Interviewer: The target is the S1-like domain of Schizosaccharomyces pombe protein C146.08c: SFDPPARLEKDQVVAKVVQLKGSALFMVVENNGQELLVEMPPKYRNKIWVRRNGFVIVDKSEFLEKDNKIDGTILYV

The starting antibody Fv, numbered sequentially along each chain, is: VH: QVQLVQSGAEVKKPGASVKVSCKAFGYTYTSIEIHWVRQAPGQGLEWVGWILFNSGNTRYAQKFQGRVTMTRDTSISTAYMELSRLRSDDTAVYYCARISYTLGRVLVSWGQGTMVTVSS VL: DIQMTQSPSSVSASVGDRVTIACQASQYIDDDLNWYQQRPGKAPQLLIYKASSLESGVPSRFSGSGSGTDFTLTINSLQPEDFATYYCQQEYDDTVTFGGGTKLEIK

Modelled complex:
Amino acid sequence: SFDPPARLEKDQVVAKVVQLKGSALFMVVENNGQELLVEMPPKYRNKIWVRRNGFVIVDKSEFLEKDNKIDGTILYV
Amino acid sequence: QVQLVQSGAEVKKPGASVKVSCKAFGYTYTSIEIHWVRQAPGQGLEWVGWILFNSGNTRYAQKFQGRVTMTRDTSISTAYMELSRLRSDDTAVYYCARISYTLGRVLVSWGQGTMVTVSS
Amino acid sequence: DIQMTQSPSSVSASVGDRVTIACQASQYIDDDLNWYQQRPGKAPQLLIYKASSLESGVPSRFSGSGSGTDFTLTINSLQPEDFATYYCQQEYDDTVTFGGGTKLEIK
């Protein structure tokens, strides 16, 4: 489906892309001001383009419990 | 808000290396981006580079590429900048600063500065 | 590399004067320009972001304007605490470049 989901699952957030950080990494900001470092999953690299000031849906679920090097992954652009 | 506290003044001879520390307090998120900026006596501000605390990724100004190494220790919330093969014109105050993305890319929290003196 | 040229390098003025400081980028940077104030012996402090937006707590006598390559900082009715050095900074790419600074001295 081309339609965005009607609601987000637990630990999924909408965020604005504010800077490309190289190596498929992006700095994004939630509307509450929270800054997150997120990664484009390997399966989408070179197929989907993420632009500064665009919006993404980020999944944080696998990154909540540990001292991780990133804060989440991009699910949808 | 984020507070940054830096290590004390250093006096070095030409050819030596210096490592300046910057400890961060009061942040509530895991991804913090620390920039290093220096200022020679009576001169303007000069960007050295940035490090991402969480991932360890860095970017350096071209002038310093090959002489600067930025690292961090996440267990003590501390970023480091090491400058090697020091010359007298590396004499400067070295600041660390946190960038904020909520207003744009602005340097909003600055450390107190670390004076590094390089003299024969 | 984006270079930032700031002028004048110094200016002498009296309390109550109006001062304008210019900053020019070597390429188009939209409104991605910030201004900082640095008092002697202190770290810089943000004054203006995105060319014209005042940081919280900054007096309204400060204003910024410009886009593209040419930017100005204006201080109306100078106060004694305004005698400091002012820097512009580009935020257009993933690097940081400062102007050379403008030292504002009491006449």

Designer: All structures and binding effects here are computed predictions, not measurements.

Interviewer: Is the first candidate, VH S100H/Y101H, likely to gain or lose affinity?

Designer: It is predicted to lose a great deal. In CDR-H3, Tyr101 lies against the target's Val18, Gln19, Met27 and Glu35 and hydrogen-bonds to Lys21, while VH Ser100 grazes Glu35. The double histidine variant has no reliable pose, and neither mutation can be blamed alone.

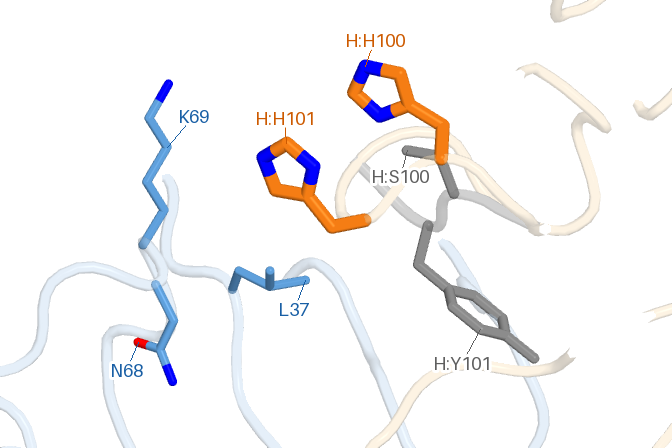
VH S100H/Y101H near target Leu37, Asn68 and Lys69, with the old binder overlaid on the new pose, old side chains gray, new ones orange and target residues blue. In every panel, a dashed line is a polar contact in that particular model; some don't hold up in repeat predictions, and the text doesn't count them.

Interviewer: Is binding lower or higher after VH R105P?

Designer: Higher, by prediction, making this the best design so far. Arg105 in CDR-H3 rests against target Gln19, whereas proline only brushes Val18, Gln19 and Arg52. VH Thr102 gains hydrogen bonds to target Gly33 and Glu35, and VL Glu91 gains one to Arg52. Proline may steady the loop while removing a positive charge near basic target residues.

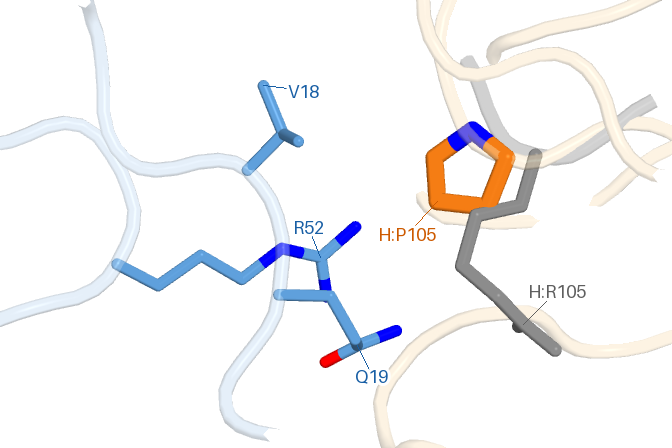
VH R105P with target Val18, Gln19 and Arg52.

Interviewer: Does VH S31Y with VL E91W improve recognition?

Designer: No, predicted recognition worsens. In CDR-H1, position 31 trades a hydrogen bond to target Asp71 for packing against Met27 and Leu37. In CDR-L3, tryptophan gives up the salt bridge to target Arg52 and makes a backbone hydrogen bond to Gln19. Either lost polar contact could matter.

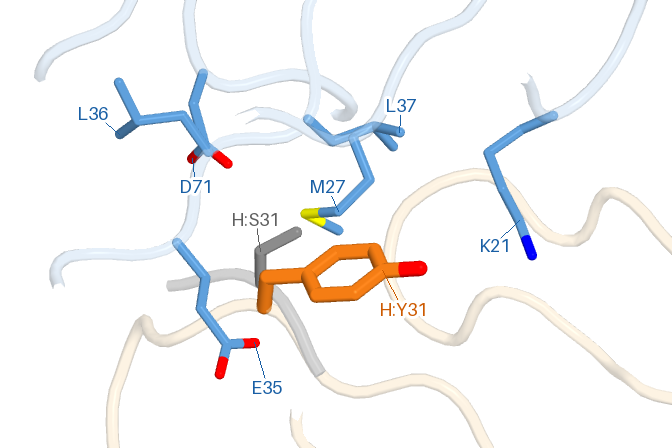
VH S31Y with target Lys21, Met27, Glu35, Leu36, Leu37 and Asp71.

Interviewer: Would you expect VH Y101I to bind less well than the best design so far?

Designer: Yes, much weaker binding is expected, and no dependable pose emerges. Isoleucine lacks both the flat ring that covers the target's strands and the hydroxyl that can bond to Lys21, so hydrophobicity alone seems insufficient.

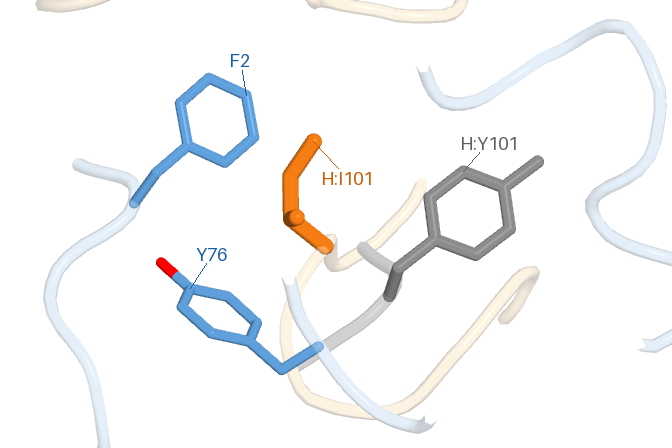
VH Y101I near target Phe2 and Tyr76, with the old binder overlaid on the new pose.

Interviewer: Should VH E33L gain or lose affinity?

Designer: It is predicted to lose heavily. Glu33 in CDR-H1 forms a salt bridge with target Lys21, and with leucine the antibody cannot be placed with confidence. The lysine, flanked by VH Trp50 and Leu52, probably needs that countercharge.

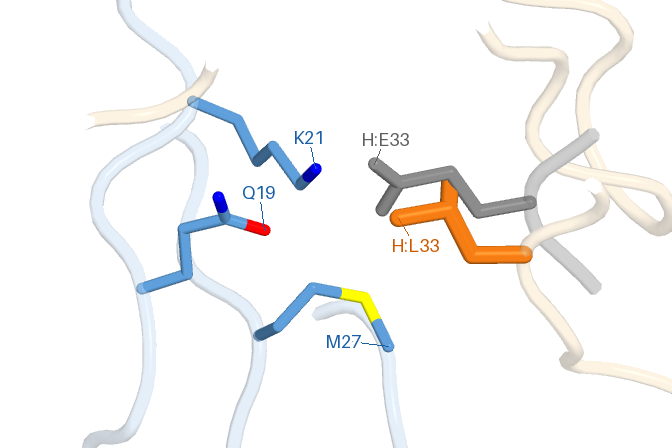
VH E33L with target Gln19, Lys21 and Met27.

Interviewer: Is binding lower or higher after VH P105L?

Designer: Far lower in the prediction. Proline's light touch on target Val18, Gln19 and Arg52 gives way to an uncertain pose. Perhaps bulky, branched leucine fits poorly where proline is compact and arginine can bend away.

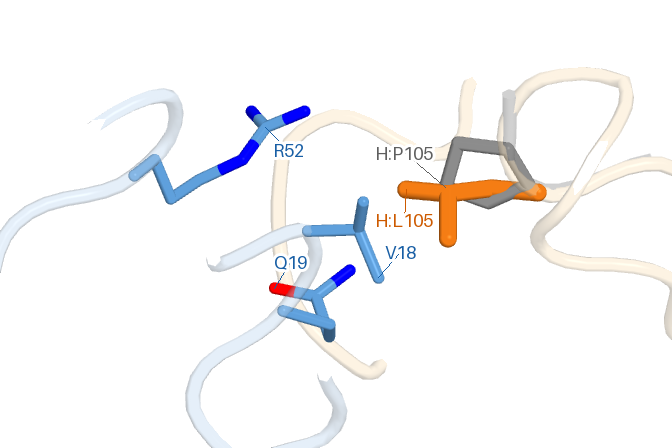
VH P105L with target Val18, Gln19 and Arg52.

Interviewer: Does VH S31A/P105R improve recognition?

Designer: No, modelled recognition worsens. Ala31 meets target Met27 but loses serine's hydrogen bond to Asp71. Arg105 returns to target Gln19, close to the like-charged Lys21, and VH Thr102 loses a hydrogen bond to Glu35. That fits the earlier preference for proline, though alanine's share is unknown.

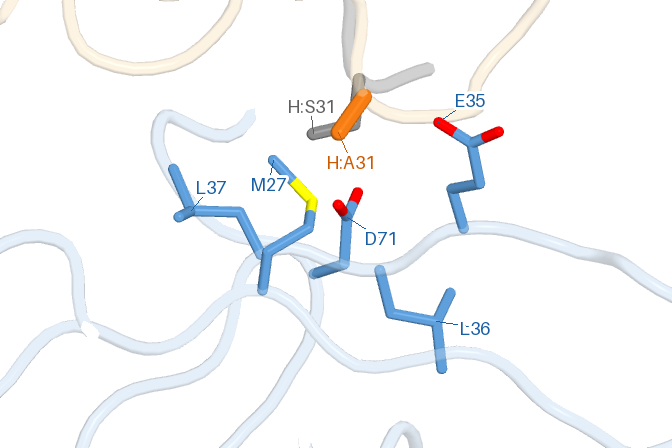
VH S31A with target Met27, Glu35, Leu36, Leu37 and Asp71.

Interviewer: Would you anticipate weaker binding from VH S55A?

Designer: No, better binding is predicted, and it joins Pro105 in the best design so far. Ser55 in CDR-H2 skims target Leu25, Leu37 and Lys69, and alanine skims the last two. Neighbouring VH Asn54 gains a hydrogen bond to the backbone of target Asn68. A methyl group may suit this partly hydrophobic spot better than a hydroxyl.

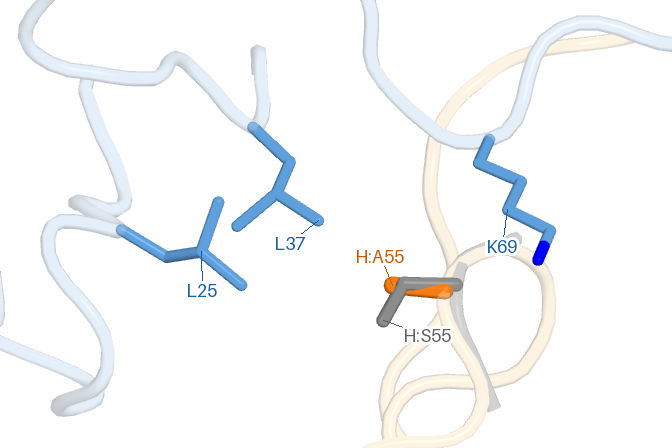
VH S55A with target Leu25, Leu37 and Lys69.

Interviewer: Is VH N54Y/S100N likely to gain or lose affinity?

Designer: A slight gain is predicted, so both mutations carry forward. Tyr54 stays against target Lys69 but drops the bond to Asn68. Asn100 loses serine's hydrogen bond to target Glu35, which also loses its salt bridge with VH Arg98. New packing may compensate: VH Thr30 against target Lys69 and Asp71, and VH Ser31 against Met27.

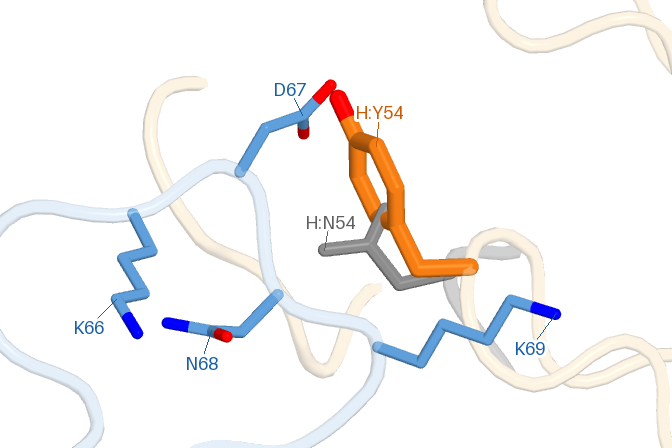
VH N54Y with target Lys66, Asp67, Asn68 and Lys69.

Interviewer: Is binding lower or higher after VH P105N?

Designer: Neither; predicted binding is essentially the same, so proline stays. Both residues sit lightly against target Gln19 and Arg52, with asparagine also brushing Val18. Modest size may therefore matter more here than proline's rigidity.

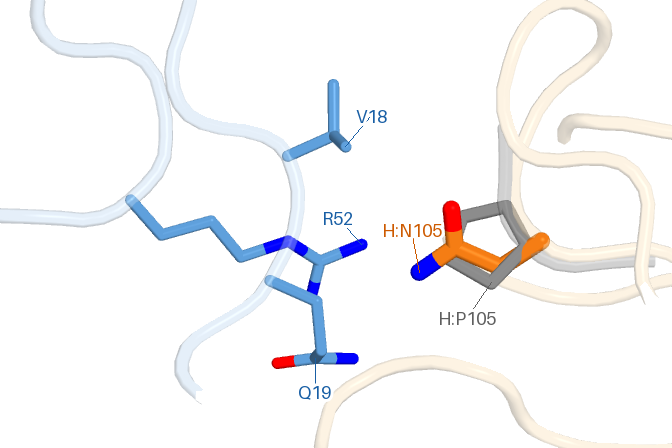
VH P105N with target Val18, Gln19 and Arg52.

Interviewer: Does the reversion VH N100S improve recognition?

Designer: No, computed recognition is about unchanged, and Asn100 stays. Serine restores a hydrogen bond to target Glu35, which asparagine hardly reaches, without evident benefit. This suggests that Tyr54 supplies the pair's slight gain.

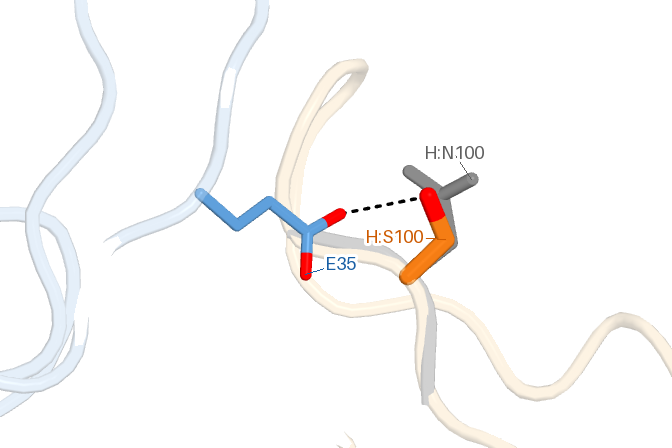
VH N100S with target Glu35.

Interviewer: Would you expect VH T30E to bind less well?

Designer: Yes, far weaker binding is expected. Thr30 in CDR-H1 nestles against the target's loop residues Lys69, Ile70 and Asp71, hydrogen-bonding to the aspartate. Glutamate ends up just grazing target Glu35, and VH Ser31 loses several contacts. Repulsion from Asp71 plausibly shifts the pose.

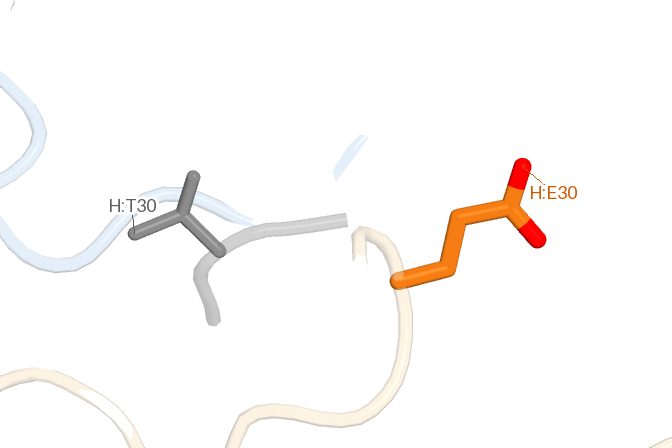
VH T30E, with the old binder overlaid on the new pose.

Interviewer: Should VH N57Y gain or lose affinity?

Designer: A large loss is predicted. Asn57 in CDR-H2 only skirts target Ser23 and Leu25. Tyrosine settles against Leu25, but VH Thr30 loses its hold on target Lys69, Ile70 and Asp71. The larger ring seems to gain local contact by displacing the antibody.

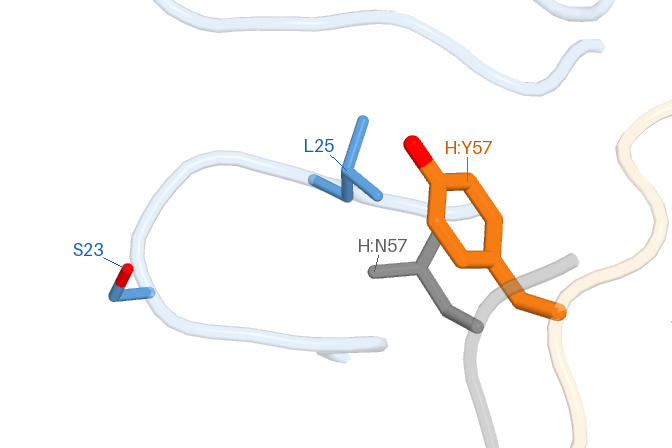
VH N57Y with target Ser23 and Leu25.

Interviewer: Is binding lower or higher after VH T30Y/N57S?

Designer: Much lower, by prediction. Tyr30 keeps threonine's target neighbours and adds Phe63 and Leu64, now bonding to Asp71 through its backbone, while Ser57 just reaches target Leu25. VH Thr102 and VL Glu91 lose backbone hydrogen bonds to target Glu35 and Arg52, respectively. The contacts explain neither so large a drop nor which mutation causes it.

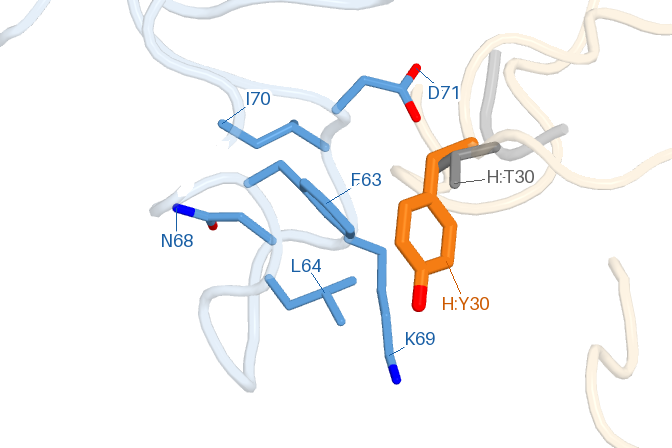
VH T30Y with target Phe63, Leu64, Asn68, Lys69, Ile70 and Asp71.

Interviewer: Which design is best overall?

Designer: VH N54Y/S55A/S100N/R105P is predicted to bind far better than the start, with moderate confidence in its interface: VH: QVQLVQSGAEVKKPGASVKVSCKAFGYTYTSIEIHWVRQAPGQGLEWVGWILFYAGNTRYAQKFQGRVTMTRDTSISTAYMELSRLRSDDTAVYYCARINYTLGPVLVSWGQGTMVTVSS VL: DIQMTQSPSSVSASVGDRVTIACQASQYIDDDLNWYQQRPGKAPQLLIYKASSLESGVPSRFSGSGSGTDFTLTINSLQPEDFATYYCQQEYDDTVTFGGGTKLEIK

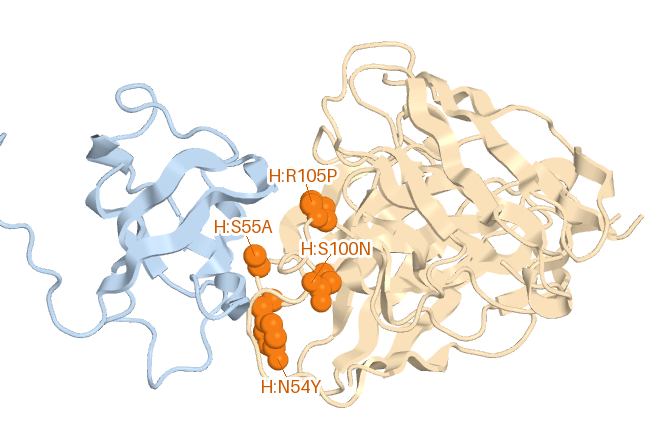
The final complex, with the target pale blue, the binder pale orange and the mutated side chains as orange spheres.

Interviewer: What does this target want from a binder?

Designer: The predictions favor a tyrosine at VH 101 lying across the target's strands, and acidic partners for its basic residues: VH Glu33 for Lys21, and probably VL Asp32 and Glu91 for Arg52. They also favor small hydroxyl-bearing residues at VH 30 and 31, though the evidence for 31 comes from paired mutations. Around that core, they prefer compact, neutral proline or asparagine at VH 105, alanine at 55 and, tentatively, tyrosine at 54, while 100 accepts serine or asparagine. They disfavor aliphatic replacements for VH Glu33 or Tyr101, an acid facing target Asp71, and bulky side chains at VH 57 or 105.